# Shaping a nanobody against a Bacillota carbohydrate-binding protein

Our target was a carbohydrate-binding protein from a Bacillota bacterium.

Target sequence: MQDVFVDGRIAVKPMPVYQGRRATVKYKGLLAQSGAQKVYMHVGYGQDWKNSTDIPMSYVGGQCWQTDVTIDGTDRLNFCFRDNGGNWDNNWGMNWAVEIL

Starting nanobody, numbered sequentially along the chain: QVQLVESGGGSVQAGGSLRLSCVASGDTFSLAMMGWFRQAPGKEREGVAALIVSSGTTYYADSVKGRFTVSLDNAKNTVYLQMNSLKPEDTALYYCAALRSLLLRSPGLDSIDYWGQGTQVTVSA

The two are predicted to dock like this:
């Protein structure tokens, strides 16, 4: 099954995501490339990052981490990543966002 | 210590082009990542484009992909932002920024190690 990584770092399926449903997120960014032992997806909804939470990701080989996210909000799913050592990848401050339908 | 000095800002009509330059001086061998942010009046500072020094890999905000190109001239310690097909929405103060490490110590912009003073870009309709 083919994953489409935008700029080689992030894949989200489906796109856009749907309220109340699940999406799969894969990550191959700077934390993965740096050999992080644990990666978390930091998630929030809308421009204010409402109901933010950290979701532990699973290593799936090939410097890739994966999790499923249940879409519990509206507007936009905003996200970035951290490891267990206090390091963050926020995409040069741009973060990542996908529309919620 | 690293100092970043931007230049090349100015006023241009929509559809025009500008090239920003950022000259880095001091302990520039320690830099891992360089790039550009911008801040429009009343808005938060936002990332525009970035470059990993060792590999040349580049990243862009969606709003500028295909129009802006970030590049580095190592011999001159200068990072450039070529800005084509400019829109009024690109009007902002543009900041050069640099990191000593690819790994950030916080989720926000306060983990950026060095900032320039900024150069103004104004795009008229």
């Amino acid at each position: 099954m083919q994953d489409v990584f935008v700029d080689g770092r992030i894949a989200v399926k489906p796109m856009p995501v749907y309220q109340g449903r699940r999406a799969t997120v894969k990550y191959k960014g700077l934390l993965a490339q740096s050999g992080a032992q644990k990666v978390y997806m930091h998630v929030g909804y809308g421009q204010d990052w409402k109901n933010s939470t950290d979701i532990p990701m699973s290593y799936v080989g090939g410097q890739c981490w994966q999790t499923d996210v249940t879409i519990d909000g509206t507007d936009r799913l905003n996200f970035c990543f951290r490891d267990n050592g206090g390091n963050w990848d926020n995409n040069w401050g741009m973060n990542w966002a996908v529309e919620i339908l | 210590q690293v100092q970043l000095v931007e230049s090349g800002g100015g006023s241009v009509q929509a559809g025009g082009s500008l090239r920003l330059s950022c000259v880095a001086s001091g302990d520039t061998f320690s830099l891992a990542m360089m790039g550009w942010f911008r801040q429009a009046p009343g808005k938060e500072r936002e990332g525009v484009a970035a470059l990993i020094v060792s590999s040349g890999t580049t990243y862009y905000a969606d709003s500028v992909k295909g129009r802006f190109t970030v590049s580095l001239d190592n011999a001159k310690n200068t990072v450039y932002l070529q800005m084509n097909s400019l829109k009024p929405e690109d009007t902002a103060l543009y900041y050069c920024a640099a990191l000593r490490s690819l790994l950030l110590r916080s989720p926000g912009l306060d983990s950026i190690d060095y900032w320039g003073q900024g150069t103004q870009v104004t795009v008229s309709a």

Nothing here was measured in a laboratory; the structures and outcomes alike were computed predictions.

## Round 1: Y59E

The predicted affinity for Y59E was compromised, so the starting design remained the current lead. The binder's Tyr59, in CDR2, had rested against target Arg9. You might have expected glutamate to pair with that arginine, yet no reliable pose emerged. Perhaps the ring's broad face mattered more than an opposite charge.

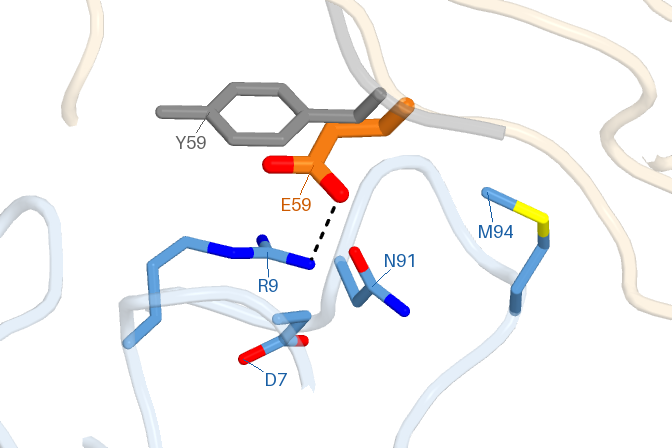
Y59E, with the old side chain gray, the new one orange, and target Asp7, Arg9, Asn91 and Met94 blue. Only one of the repeated predictions is pictured each time, with dashes for its possible hydrogen bonds; the text counts only contacts that most of the models share.

## Round 2: I52W+S106I

I52W+S106I on the binder sent predicted binding far down against the current lead. Binder Ile52 had only grazed target Leu30, as Ser106 had target Trp88. The variant could not be placed with confidence. Crowding was plausible, but neither swap could be blamed individually.

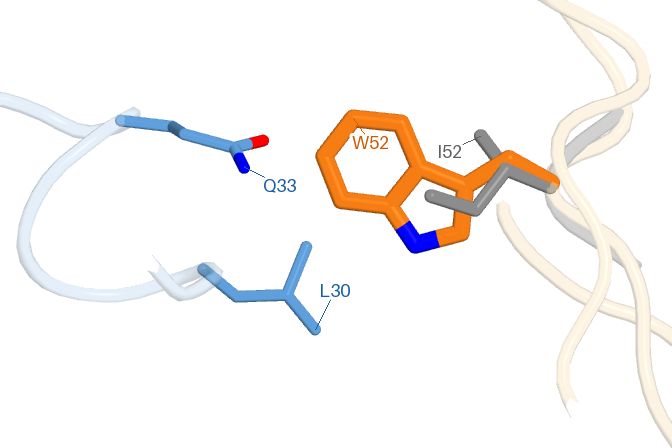
I52W, laid onto the earlier design's pose, with target Leu30 and Gln33.

## Round 3: L103A

The L103A variant, modelled with the target, was seemingly a weaker binder. Leu103, in the binder's CDR3, had nestled against target Leu31 and Asn87. With alanine the pose became uncertain, probably because a methyl group could not span the space between that helix and loop.

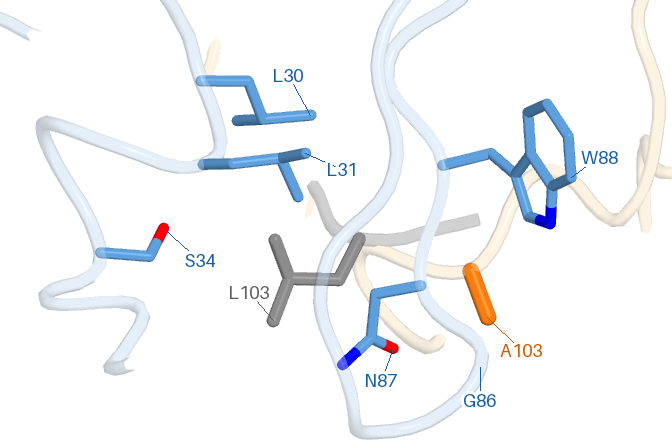
L103A among target Leu30, Leu31, Ser34, Asn87 and Trp88.

## Round 4: Y59F

For Y59F, predicted affinity was essentially unaltered, and tyrosine stayed. Phenylalanine still lay against target Arg9, while binder Arg105 gained a hydrogen bond to the backbone of target Gly85. Set beside the glutamate result, this suggested that the ring mattered and its hydroxyl was dispensable.

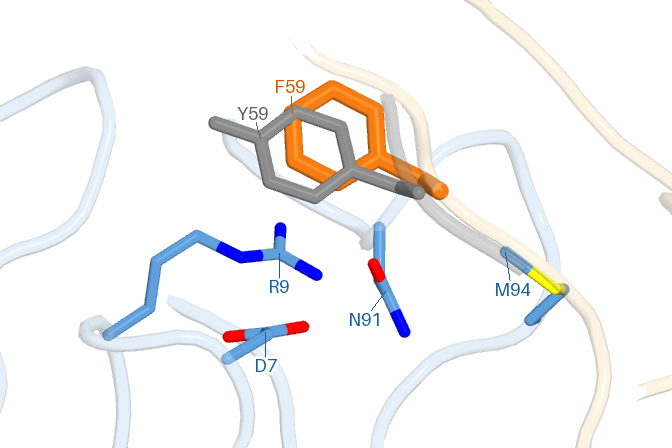
Y59F beside target Asp7, Arg9, Asn91 and Met94.

## Round 5: M34W

M34W left computed binding about flat against the current lead and was not kept. At this CDR1 position, methionine and tryptophan alike merely brushed target Trp92, so the extra bulk bought no new packing.

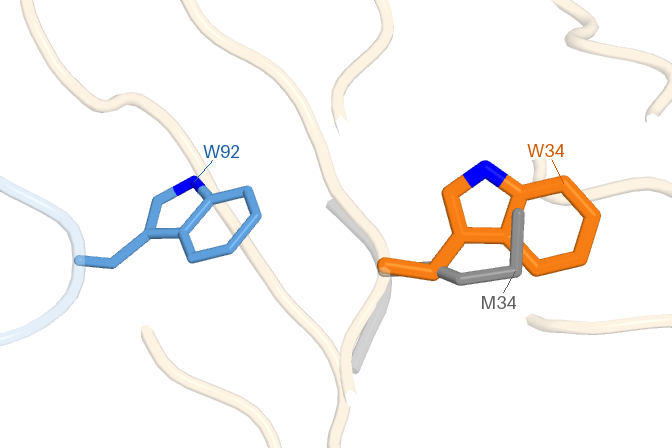
M34W with target Trp92.

## Round 6: G35M

Modelled in the complex, G35M appeared to bind more weakly. The binder's Gly35 had sat just within reach of target Trp92, whose ring was enclosed by binder Met33, Phe37, Ala50, Ala97 and Leu99. Methionine gave no convincing pose, possibly because it took up room that the ring needed.

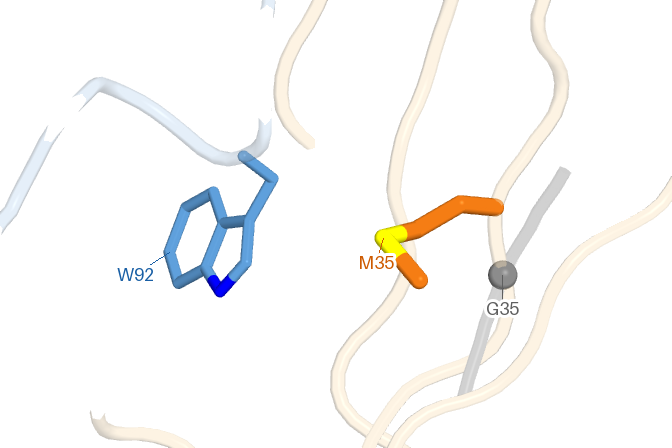
G35M beside target Trp92.

## Round 7: G35K+L109A

Expected affinity for G35K+L109A was severely compromised. Binder Gly35 and Leu109 had lightly touched target Trp92 and Gly93, respectively, and the variant had no dependable placement. Burying a charged lysine in a greasy pocket could have been costly, though the loss of leucine may also have contributed.

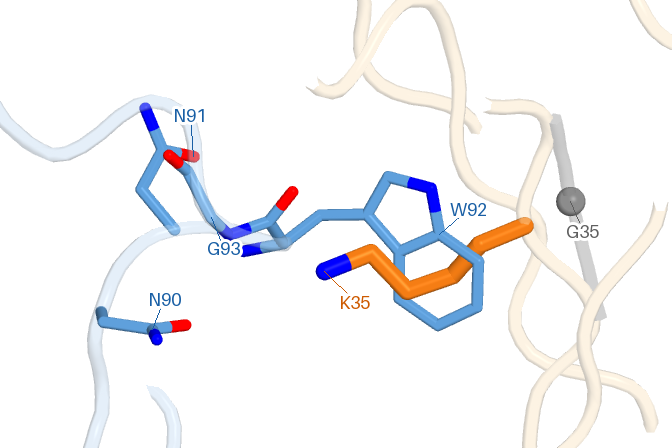
G35K, laid onto the earlier design's pose, with target Asn90, Asn91, Trp92 and Gly93.

## Round 8: P107R

P107R on the binder moved predicted binding up, and this variant became the current lead. Proline, in CDR3, had leaned on target Trp88 and hydrogen-bonded through its backbone to target Asn90. Arginine preserved those contacts and also reached target His42 and Cys80. Its long side chain apparently covered surface that the compact proline had left unused.

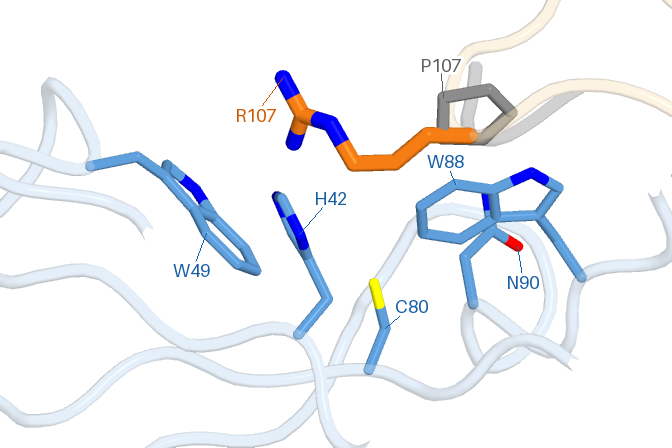
P107R among target His42, Trp49, Cys80, Trp88 and Asn90.

## Round 9: G35I+G108Y

The modelled G35I+G108Y variant looked like a far weaker binder. Binder Gly35 had skimmed target Trp92, and Gly108 target Asn90; afterwards, no trustworthy pose was found. Glycine fits tight spaces and permits unusual backbone angles, so either replacement could have done the damage.

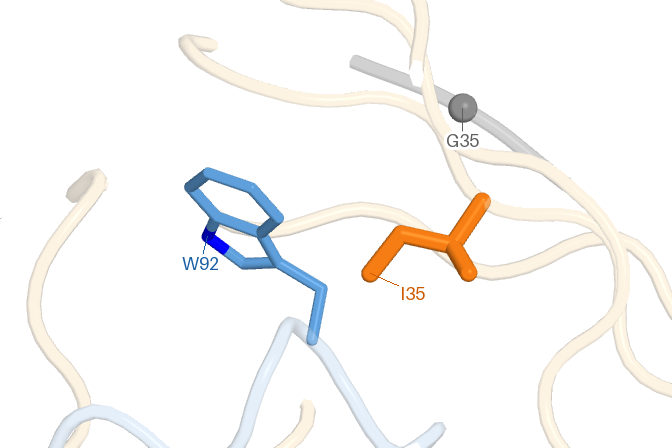
G35I next to target Trp92.

## Round 10: S106H

Predicted affinity for S106H was reduced. Binder Ser106 had made glancing contact with target Gly86 and Trp88, and histidine retained only the touch on Trp88. Elsewhere, binder Tyr59 picked up target Asp7. These small shifts did not clearly explain the decline.

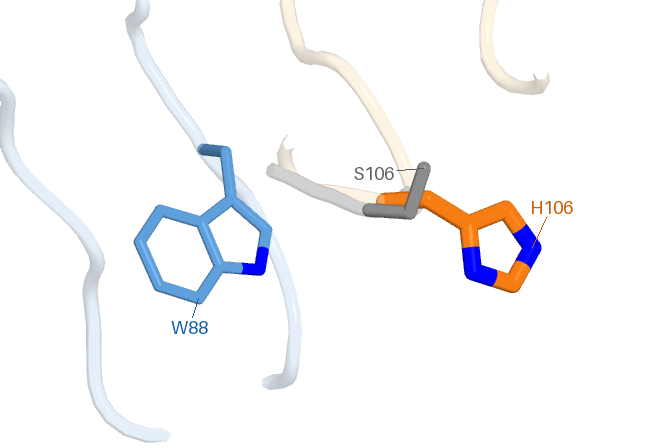
S106H with target Trp88.

## Round 11: M33L

With M33L, computed binding was down relative to the current lead. Met33, in the binder's CDR1, had pressed against target Trp92, whereas leucine scarcely reached it. The shorter, branched side chain presumably left this wall of the pocket looser, despite being hydrophobic too.

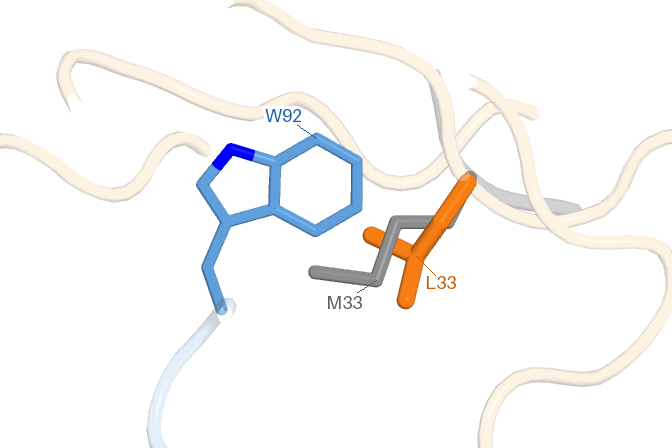
M33L beside target Trp92.

## Round 12: L103F

The L103F variant, modelled with the target, was seemingly a stronger binder and became the current lead, carrying Arg107 along. In the preceding lead, binder Leu103 had contacted target Leu30, Leu31 and Asn87. Phenylalanine held those and added target Ser34 and Trp88, suggesting that its flat ring filled the space between helix and loop more completely. Nearby, binder Ile52 settled onto target Leu30 as binder Leu102 lost that contact.

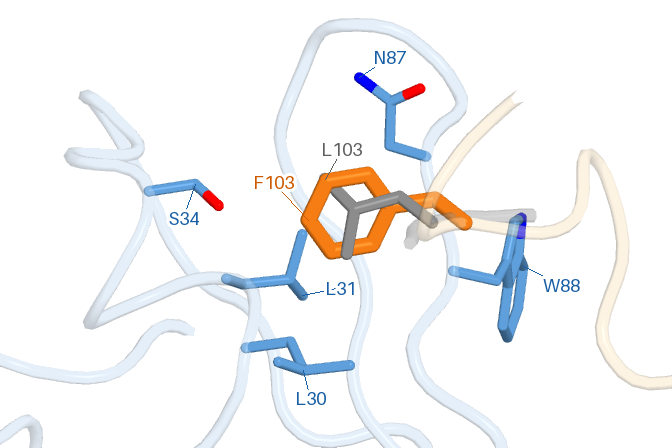
L103F among target Leu30, Leu31, Ser34, Asn87 and Trp88.

## Round 13: G35N

For G35N, predicted affinity was heavily compromised. Asparagine, like glycine, hardly touched target Trp92, but the neighbours told us more. In the binder's framework, Trp36 and Ala49 lost their backbone hydrogen bonds to that tryptophan, and Phe37 lost its packing against it. Even a modest side chain here seemed to unseat the ring.

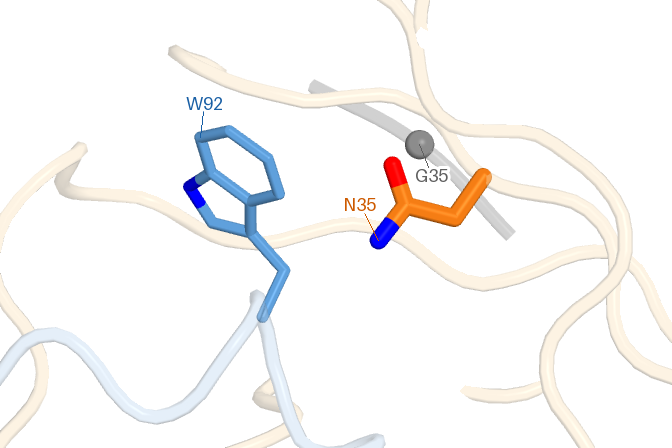
G35N with target Trp92.

## Round 14: F103W

F103W on the binder brought expected binding down from the current lead. Tryptophan kept target Leu31, Ser34 and Asn87 but let go of Leu30 and Trp88. Taken with alanine and leucine, this pointed to a site of limited size, which phenylalanine fitted most closely.

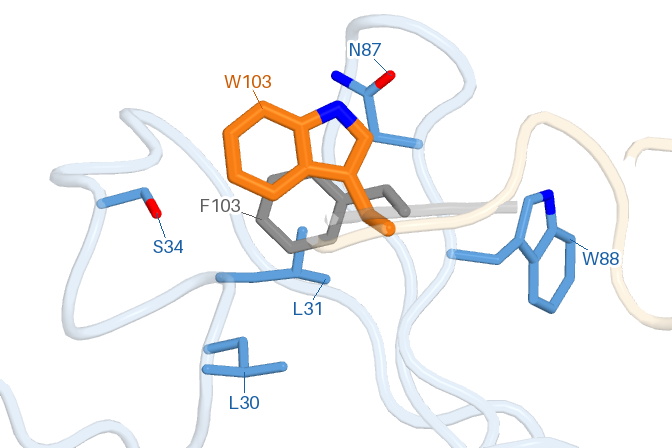
F103W among target Leu30, Leu31, Ser34, Asn87 and Trp88.

## Round 15: M33F+A50W

In the modelled complex, M33F+A50W seemed a much weaker binder. Binder Met33 and Ala50 had both lined the pocket for target Trp92, and the variant's placement was unreliable. Tryptophan in place of a small alanine might have blocked the pocket, although neither swap was tried alone.

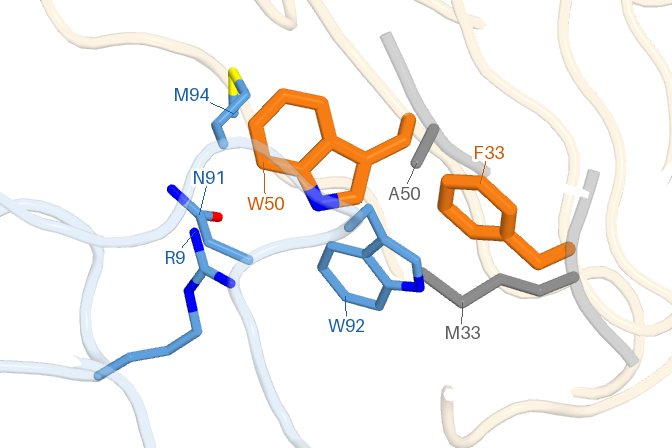
M33F+A50W with target Arg9, Asn91, Trp92 and Met94.

## Round 16: S106Y+R107V

Computed affinity for S106Y+R107V was sharply reduced. In the current lead, binder Arg107 hydrogen-bonded to target His42 and lay against His42, Trp49, Cys80 and Trp88, while binder Ser106 only skirted target Trp88 and Asn90. No credible pose survived the swaps. Valine probably lacked the reach, and tyrosine may have crowded the loop.

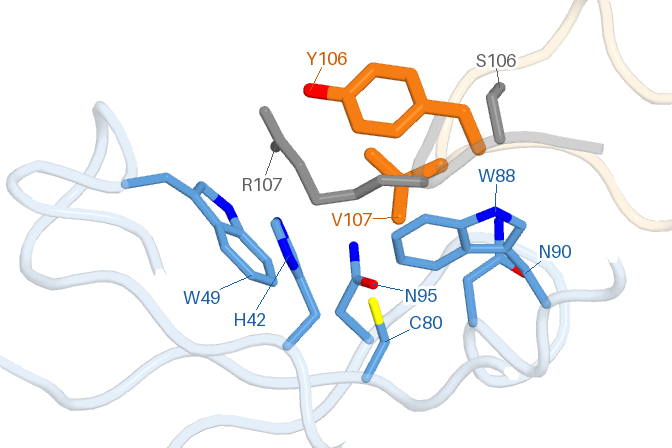
S106Y+R107V with target His42, Trp49, Cys80, Trp88, Asn90 and Asn95.

## Round 17: M33Y+L109F

M33Y+L109F took predicted binding far up, and both swaps joined the current lead. Binder Tyr33 kept methionine's contact with target Trp92 and extended to target Leu30. Binder Phe109 made no consistent contact, where leucine had brushed target Asn90 and Gly93.

Along CDR3, Arg105, Ser106 and Arg107 gained backbone hydrogen bonds to target Trp88, Asn90 and Asn95, respectively. Meanwhile, binder Ala61 parted from target Met94, and Arg107 from target Cys80. Tyrosine may have bridged neighbouring patches while phenylalanine reshaped the loop, but the credit belonged to the pair.

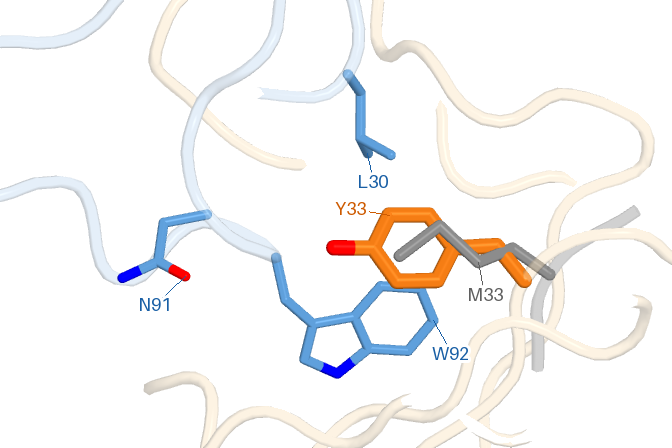
M33Y beside target Leu30, Asn91 and Trp92.

## Round 18: Y33I+R107P

The Y33I+R107P variant was, as modelled, apparently a far weaker binder. Its Ile33 still met target Trp92 but missed Leu30. Its Pro107 retained target Trp88 and Asn90 while giving up His42, Trp49 and Asn95. Binder Arg105 and Ser106 also lost their backbone bonds, and Leu104 its packing on target Asn90, although binder Ala61 regained target Met94. Shorter reach at either swapped position could have contributed.

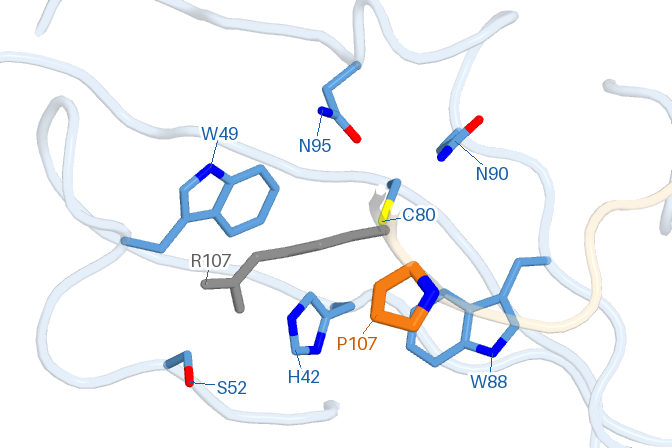
R107P among target His42, Trp49, Trp88, Asn90 and Asn95.

## Round 19: G108P

Predicted affinity for G108P was greatly compromised. Binder Gly108 had formed a backbone hydrogen bond to target Asn90, whereas proline held no lasting contact. Binder Arg105 lost its packing on target Gly86 and its bond to Trp88, and binder Ser106 its bond to Asn90; binder Ala61 again met target Met94. Proline, rigid and lacking a backbone NH, likely distorted this stretch of CDR3.

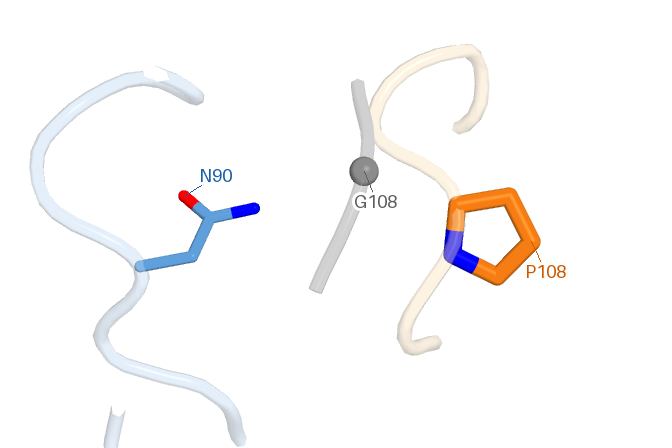
G108P with target Asn90.

## What the predictions favored

The best design came from round 17. It carried M33Y+L103F+P107R+L109F and was predicted, with a confident interface, to bind far better than the start.

Final sequence: QVQLVESGGGSVQAGGSLRLSCVASGDTFSLAYMGWFRQAPGKEREGVAALIVSSGTTYYADSVKGRFTVSLDNAKNTVYLQMNSLKPEDTALYYCAALRSLFLRSRGFDSIDYWGQGTQVTVSA

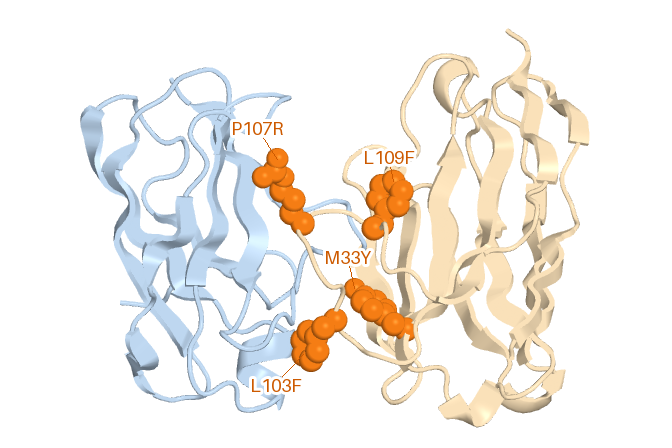
The final complex, with the target pale blue, the binder pale orange and side chains differing from the start as orange spheres.

So what did this target want? The predictions favored a pocket for its Trp92, lined by binder Tyr33, Phe37, Ala50, Ala97, Leu99 and Ile112, with backbone bonds from Trp36 and Ala49 and room left by Gly35. They also favored a ring at binder position 59 against target Arg9, phenylalanine at 103 between the target's helix and loop, and a long arginine at 107 reaching target His42 and Trp49. The binder's backbone from Leu104 to Gly108 completed the interface, bonding to target Trp88, Asn90 and Asn95.

On the binder, the predictions argued against replacing Gly35, and against leucine at 33, glutamate at 59, alanine or tryptophan at 103, histidine at 106 and proline at 108. Tryptophan at 50 or 52 was suspect too, though each was seen only alongside another swap.